Reading a nanobody interface on a YlxR family protein, one substitution at a time

The target is a YlxR family protein from a Tissierellia bacterium, a small protein rich in lysine and arginine; the sequence shown may be only one domain of it. The binder is a nanobody, a single antibody domain that meets its target mainly through three loops, CDR1, CDR2 and CDR3. Residues are numbered sequentially along each chain as shown.

Target sequence: MKTRKTPLRKCVGCGEHKDKRELIRVVRSKEGQISIDPTGKLNGRGAYLCNTIACLDKAIKEKSLQRSFKSMINQETIDELRRNMEK

Starting nanobody sequence: QVQLVESGGGLVQAGGSLRLSCAASGATSSVRAFTWFRQAPGKEREFVAAVIWKTGSTTYLPSVKGRFTISRDNAKNTVYLQMSSLKPEDTAVYYCGGSKSLNVGDEEDADYWGQGTQVTVSS

A model of the two together, with the target as the first chain:
């Protein structure tokens, strides 16, 4: 008996599959703008992360976030994403 | 359980402003995101804005971005929606939602709802 479905998504930082409710979506728009997307509905290339600086930093260092976006990520954008993550 | 109580709705002329409040009480430590949704007569409930509680990160429905601001007061466990440049199409019952999820774009994502507060924008 199901009252709610919560599909799994992979954190591109730590690589673990987690309930989507535990992750935050980051999106790269067609115009190249990268932002946090709590709705899951913004158009663009999306990736999921644990909402922690550790997973963000790992995803950037190992290029998994850049691969998801098929794009480089400038330092300004990295700094903005870090400000929006939990320690 | 968490209780959410909205206030601040009313009648306002187009171009005007209102500030809605959503006071949260109870076991609020489990709430990761607060949202505002709205429902016009005969329409489905529509996402308006969200704030991630621990980080302050916000997002908005595109048609309200730049006119509405969601904010939080951690000490009071209260979320606000400052609405400016109001239009008749903003007329709706506005609902505060609270969610244990970091993904909050659908009404099913909220675990708690307030009673709603009516906003009416006259032309």
């Amino acid at each position: 008996m199901k009252t709610r479905k919560t599909p799994l998504r992979k954190c591109v930082g730590c690589g673990e599959h987690k309930d989507k409710r535990e992750l935050i979506r980051v999106v790269r728009s067609k115009e190249g703008q990268i932002s946090i997307d709590p709705t899951g509905k913004l158009n663009g290339r999306g990736a999921y992360l644990c909402n922690t600086i550790a997973c963000l930093d790992k995803a950037i260092k190992e290029k998994s976030l850049q691969r998801s976006f098929k794009s480089m990520i400038n330092q300004e954008t990295i700094d903005e994403l870090r400000r929006n993550m939990e320690k | 359980q968490v209780q959410l109580v909205e206030s601040g709705g009313g009648l306002v002329q187009a171009g005007g402003s209102l500030r809605l409040s959503c006071a949260a009480s109870g076991a609020t430590s489990s709430v990761r995101a607060f949202t505002w949704f709205r429902q016009a007569p005969g329409k489905e409930r529509e996402f308006v804005a969200a704030v991630i509680w621990k980080t302050g990160s916000t997002t908005y429905l595109p048609s309200v971005k730049g006119r509405f601001t969601i904010s939080r007061d951690n000490a009071k466990n209260t979320v606000y929606l400052q609405m400016s440049s109001l239009k008749p199409e903003d007329t709706a019952v506005y609902y505060c939602g609270g969610s244990k999820s970091l993904n909050v774009g659908d009404e099913e994502d909220a675990d708690y709802w307030g009673q709603g507060t009516q906003v009416t924008v006259s032309s």

Every structure and every verdict below comes from computation, and no experiment stands behind any of them.

The site on the target mixes several kinds of chemistry. K20, R21 and K41 bring positive charge, E22 and E86 bring negative charge, and I24, I36 and P38 offer greasy surface, with the polar T39, N51 and N84 among them. In the starting model, the binder's R32 in CDR1 forms a salt bridge with the target's E22. Its CDR2 rests on the target's P38 and on the stretch from N84 to E86, while CDR3 runs past the target's R21, L23, P38 and K41.

The first candidate is D106Y, in CDR3. The binder's D106 forms a salt bridge with the target's K41. For the D106Y variant, the interface with the target is predicted to bind worse, so D106 stays. The model gives no trustworthy placement for the variant, so its contacts can't be read. Tyrosine gives up the negative charge that faced K41, but whether that explains the result is left open.

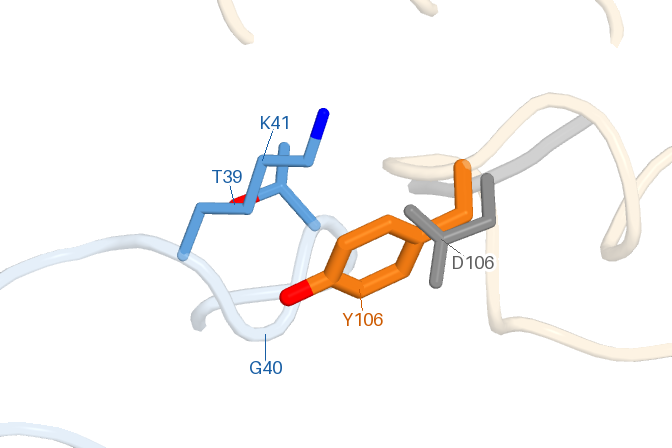
Close-up of D106Y, with the old side chain in gray, the new one in orange and the target's T39, G40 and K41 in blue. Dashes in these pictures mark polar contacts in a single prediction; the text counts only contacts that most of the models share.

Next comes S101R, also in CDR3, where the binder's small S101 sits against the target's R21. In simulations of the complex with the target, the S101R variant is predicted to bind less favorably than the best design so far, and S101 is kept. Again no reliable pose comes out. A likely reason is charge: the substitution brings a second arginine up to R21, and like charges repel.

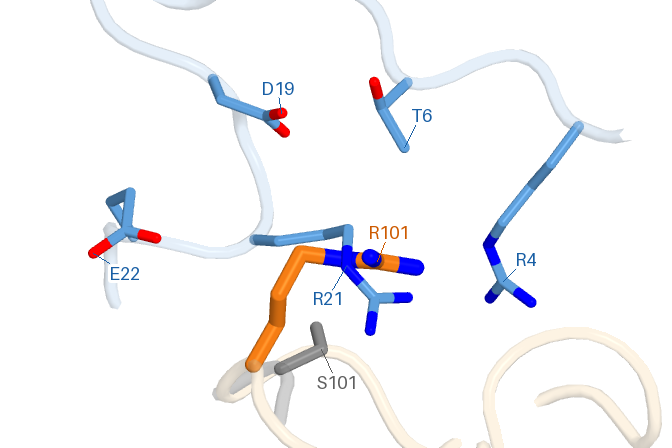
Close-up of S101R, laid onto the earlier design's pose, near the target's R4, T6, D19, R21 and E22.

The candidate D111N changes a residue near the end of CDR3. The binder's D111 forms a salt bridge with the target's R21. D111N vs. the best design so far (predicted binding): advantage to the best design so far, which keeps D111. The variant's pose is not dependable. Asparagine is close to aspartate in size but carries no charge, so the loss of the salt bridge is the probable cause.

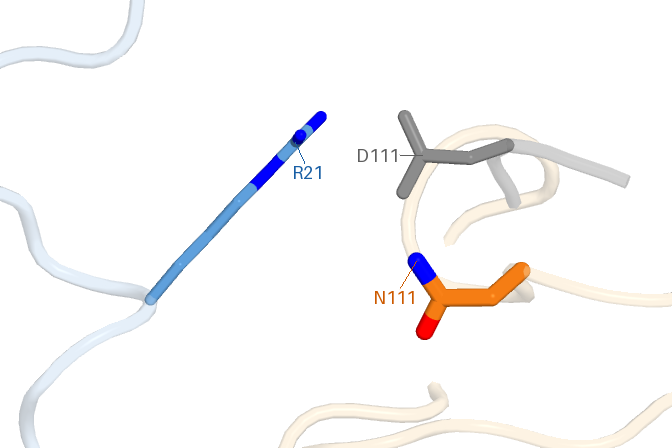
Close-up of D111N beside the target's R21.

D109Y alters another CDR3 aspartate. The binder's D109 makes only slight contact with the target's R21. The D109Y variant's affinity probably sinks far below the best design so far, and D109 remains. No pose can be trusted here, and so light a contact doesn't account for so large a predicted drop.

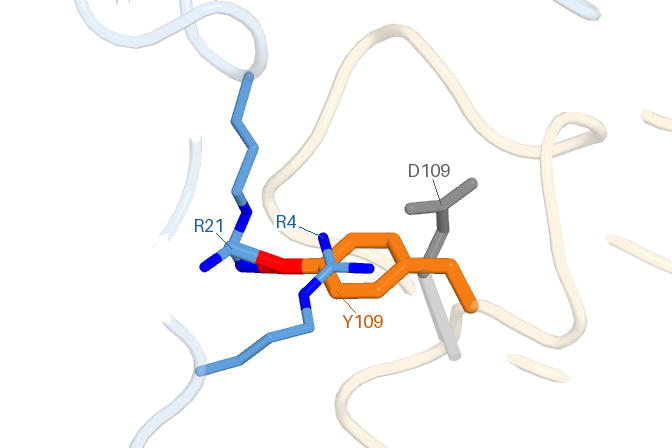
Close-up of D109Y near the target's R4 and R21.

S57L moves to CDR2. The binder's S57 hydrogen-bonds to the target's N84 and lies against it. S57L, standing against the best design so far: predicted to outperform it, so L57 is carried forward. The new leucine packs on the target's I36 in place of the polar contact with N84, and elsewhere the binder's N103 no longer packs on K20. The gain plausibly comes from pairing one greasy side chain with another.

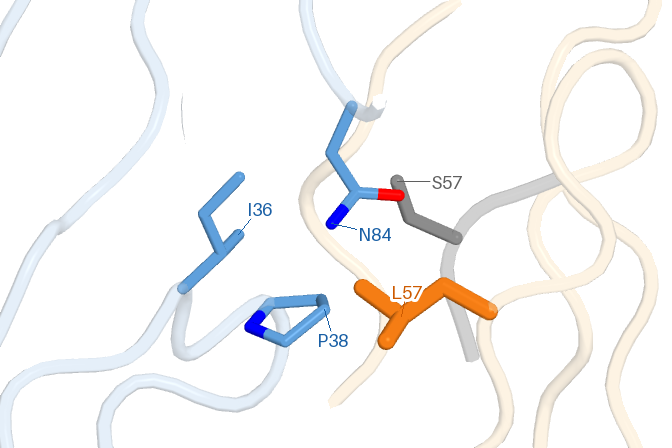
Close-up of S57L with the target's I36, P38 and N84.

G105A returns to CDR3, where the backbone of the binder's G105 hydrogen-bonds to the target's K41. Think of G105A as a severe downgrade to predicted binding; G105 stays. The alanine packs on the target's T39, but the hydrogen bond to K41 is gone. Glycine can adopt backbone shapes that other residues can't easily reach, so even one added methyl group may disturb the loop.

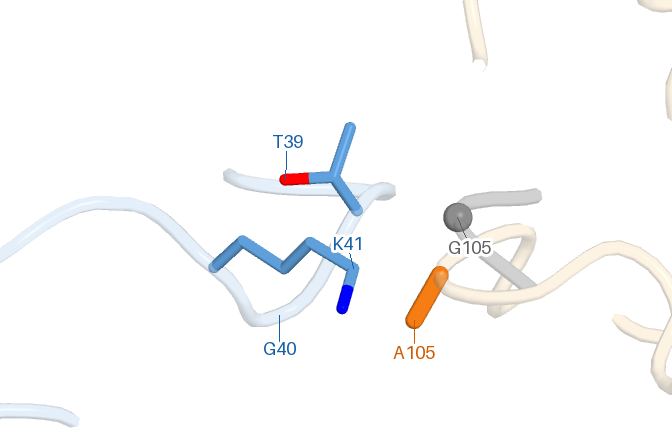
Close-up of G105A with the target's T39, G40 and K41.

L102W stays in the same loop. The binder's L102 packs on the target's I24 and N51. For the L102W variant, the interface with the target is predicted to bind better, and W102 is carried forward. The tryptophan still touches I24 and N51, adds contact with E22 and E86, and hydrogen-bonds to E86. Its broad aromatic surface, with a polar group that leucine lacks, is the likely reason.

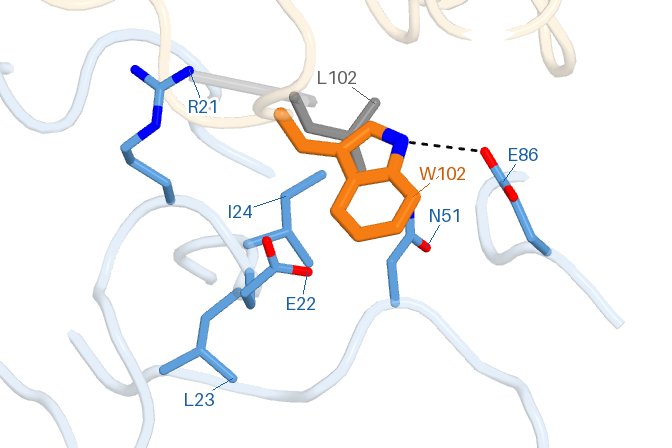
Close-up of L102W with the target's R21, E22, L23, I24, N51 and E86.

The next candidate pairs R32Q with W102F. The binder's R32 holds its salt bridge with the target's E22, and W102 has the contacts just described. In simulations of the complex with the target, the R32Q, W102F variant is predicted to bind far less favorably than the best design so far, so R32 and W102 both stay. Q32 only grazes the target's E86, while F102 keeps I24 and N51 but loses E22 and E86. A salt bridge and a hydrogen bond vanish together, and the pair can't show which loss costs more.

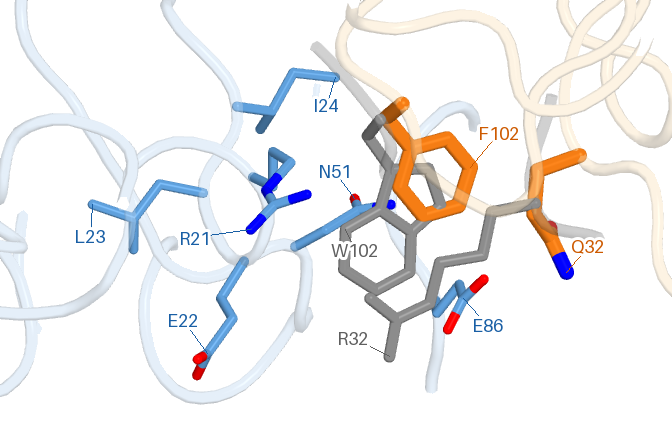
Close-up of W102F and R32Q with the target's R21, E22, L23, I24, N51 and E86.

T59Y is in CDR2, where the binder's T59 packs on the target's P38. T59Y vs. the best design so far (predicted binding): a large advantage to the best design so far, and T59 stays. Y59 reaches both P38 and T39, and the binder's R32 switches its salt bridge from E22 to E86. V104 gains contact with T39, and D106 gains a salt bridge with K20. Against this, K54 loses its packing on E86 and L57 its packing on I36. That lost greasy contact may be part of the cost.

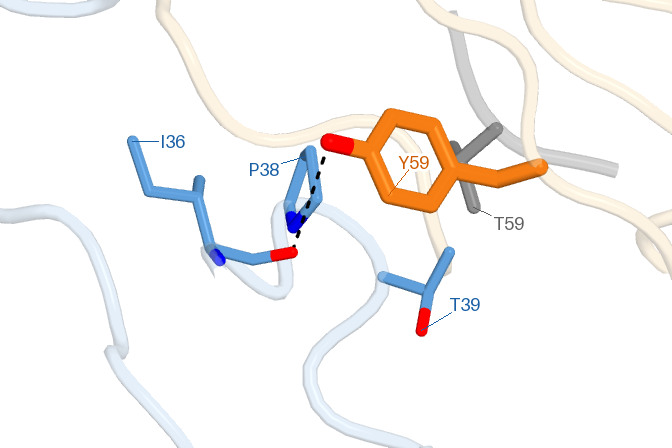
Close-up of T59Y with the target's I36, P38 and T39.

D106Y now comes up again, on a design that carries L57 and W102. As before, the binder's D106 forms a salt bridge with the target's K41. The D106Y variant's affinity probably rises above the best design so far, and Y106 is carried forward. Y106 packs on K41, and V104 gains contact with T39, though the side chains of S101 and N103 lose hydrogen bonds to the backbone of R21 and L23. An aromatic ring can sit well against a lysine side chain, which may make up for the lost salt bridge. The contacts don't show why the same substitution fared worse on the starting design.

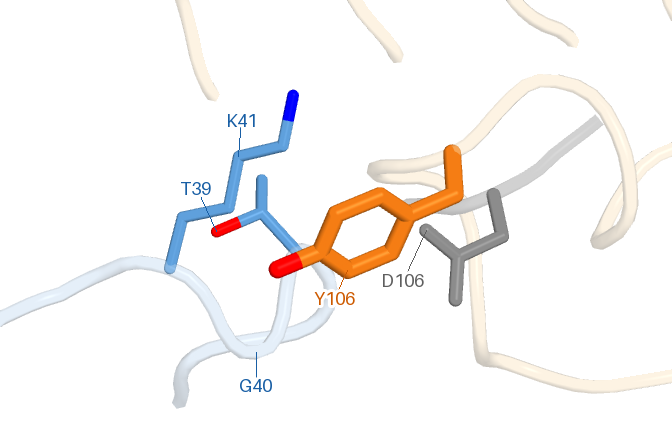
Close-up of D106Y in the later design, with the target's T39, G40 and K41.

S101G trims the binder's S101, which packs on the target's R21. S101G, standing against the best design so far: predicted to underperform it, so S101 stays. G101 hardly meets R21. W102 gains a backbone hydrogen bond with R21 and N103 a side-chain one to the backbone of L23, but L57 loses contact with N84 and V104 with T39. The missing side chain, and the packing lost with it, probably outweigh the gains.

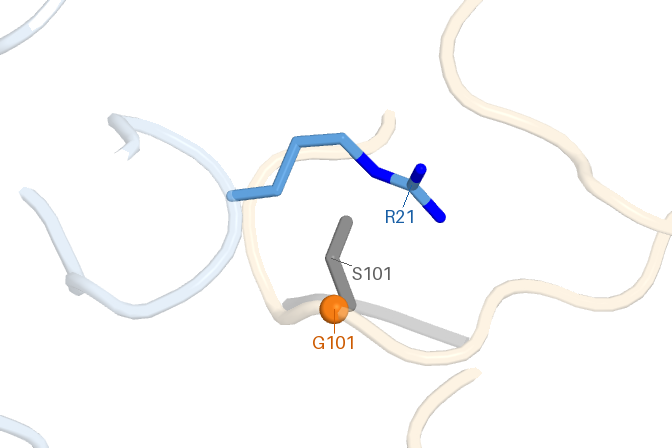
Close-up of S101G beside the target's R21.

S101T enlarges the same residue, again starting from serine's packing on the target's R21. Think of S101T as a steep downgrade to predicted binding; S101 stays. T101 still packs on R21, while K54 loses contact with E86 and W102 with E22. Those modest losses don't fully explain the size of the drop.

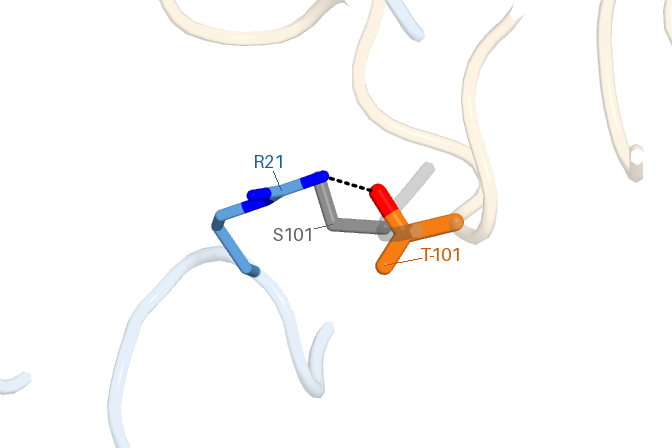
Close-up of S101T beside the target's R21.

The next candidate combines T59F with S101T. The binder's T59 packs on the target's P38 and T39, and S101 on R21. For the T59F, S101T variant, the interface with the target is predicted to bind better, so F59 and T101 are both carried forward. F59 keeps P38 and T39, while T101 scarcely meets R21. R32 gains a salt bridge with E86, and the side chain of K54 hydrogen-bonds to the backbone of M85 and E86. In exchange, K54 loses its packing on E86, T55 its packing on N84, and W102 its contact with E22. Since S101T alone did far worse on this same design, F59 seems to be what makes the pair work, though T59F was never tried by itself.

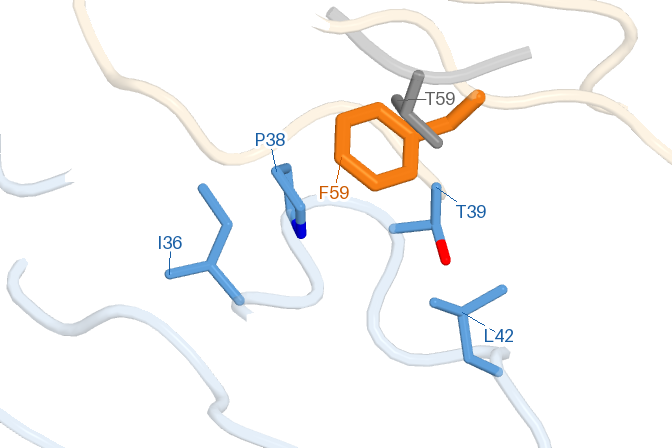
Close-up of T59F with the target's I36, P38, T39 and L42.

D109E revisits the aspartate that lightly touches the target's R21. In simulations of the complex with the target, the D109E variant is predicted to bind far less favorably than the best design so far, and D109 stays. No firm pose emerges. Glutamate keeps the negative charge but is longer, so charge alone does not seem to be what this position needs.

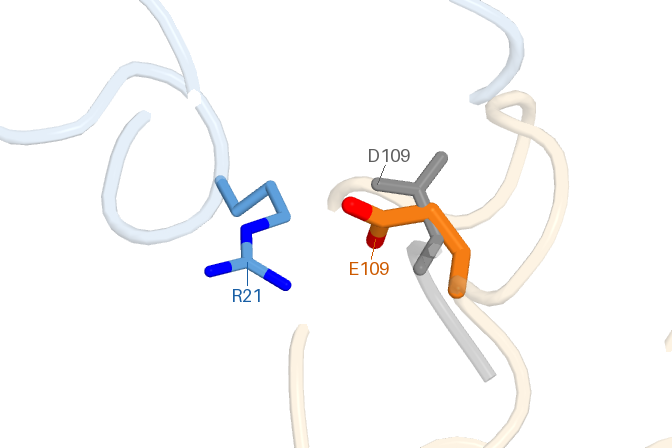
Close-up of D109E beside the target's R21.

D109H puts a ring at the same position, with the same slight contact to the target's R21 beforehand. D109H vs. the best design so far (predicted binding): a large advantage to the best design so far, which keeps D109. The pose is again unreliable, and the contacts leave the cause unexplained.

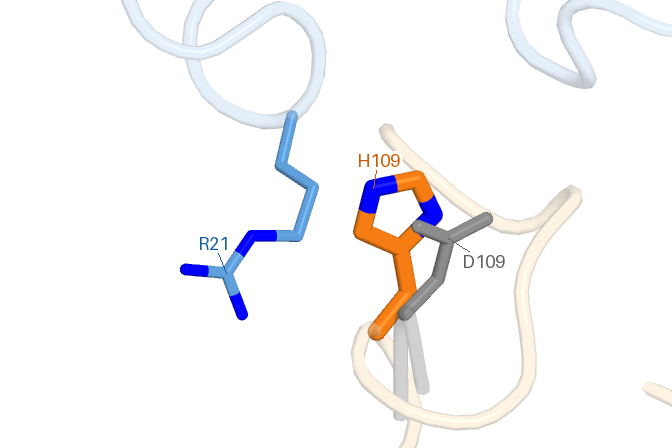
Close-up of D109H beside the target's R21.

W102L concerns the binder's W102, which now packs on the target's I36, N51, N84, M85 and E86 and hydrogen-bonds to E86. The W102L variant's affinity probably sinks below the best design so far, and W102 stays. L102 reaches only I24 and N51. T55 gains a hydrogen bond and packing with N84, but K54 loses its hydrogen bond to the backbone of E86. Leucine's smaller, wholly nonpolar side chain probably can't replace what tryptophan offers.

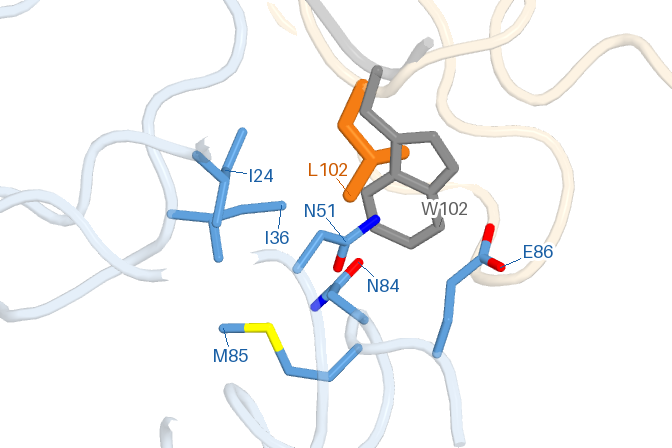
Close-up of W102L with the target's I24, I36, N51, N84, M85 and E86.

L57F comes together with D109E. The binder's L57 packs on the target's I36 and N84, and D109 lightly touches R21. L57F, D109E, standing against the best design so far: predicted to underperform it by a wide margin, so L57 and D109 stay. No pose is dependable. D109E alone was also predicted to be far worse, so this result says little about L57F.

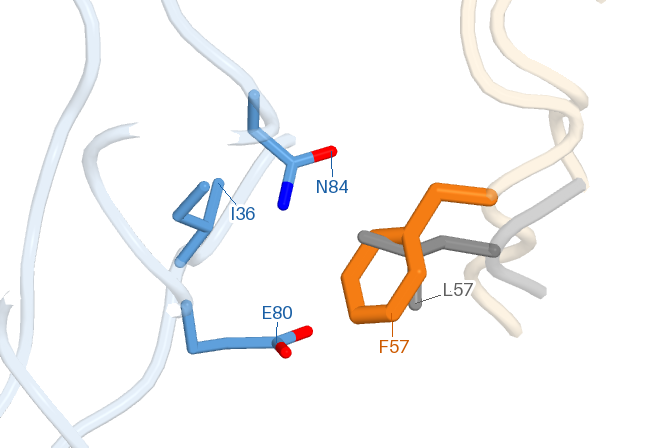
Close-up of L57F with the target's I36, E80 and N84.

The overall best is therefore the design that gained F59 and T101 together. It carries S57L, T59F, S101T, L102W and D106Y, and is predicted to bind far better than the starting nanobody.

Final nanobody sequence: QVQLVESGGGLVQAGGSLRLSCAASGATSSVRAFTWFRQAPGKEREFVAAVIWKTGLTFYLPSVKGRFTISRDNAKNTVYLQMSSLKPEDTAVYYCGGSKTWNVGYEEDADYWGQGTQVTVSS

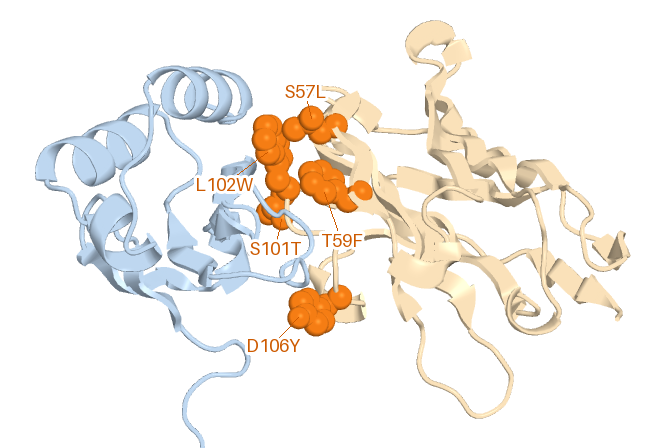
The whole final complex, with the target in pale blue, the binder in pale orange and the side chains that differ from the start as orange spheres.

What, then, does this target want from a binder? At 102 the predictions favor tryptophan, a large aromatic that can also hydrogen-bond to the target's E86; leucine does worse there, and phenylalanine was tried only alongside R32Q. At 57 they favor a greasy leucine against I36 over serine. At 59, phenylalanine against P38 and T39 looks useful, but it was tested only with S101T, and tyrosine did far worse in an earlier design. At 106, tyrosine against K41 is favored in the design that already has L57 and W102; on the starting design, aspartate is preferred. An arginine at 32 can pair with E22 or E86, though its value was never isolated. Near R21, the predictions favor keeping D111 for its charge and D109 for reasons the contacts don't reveal, since tyrosine, glutamate and histidine all rank far worse there. Position 101 should stay small and uncharged: arginine and glycine do worse than serine, and threonine is favored only together with F59. Finally, G105 is best left as glycine.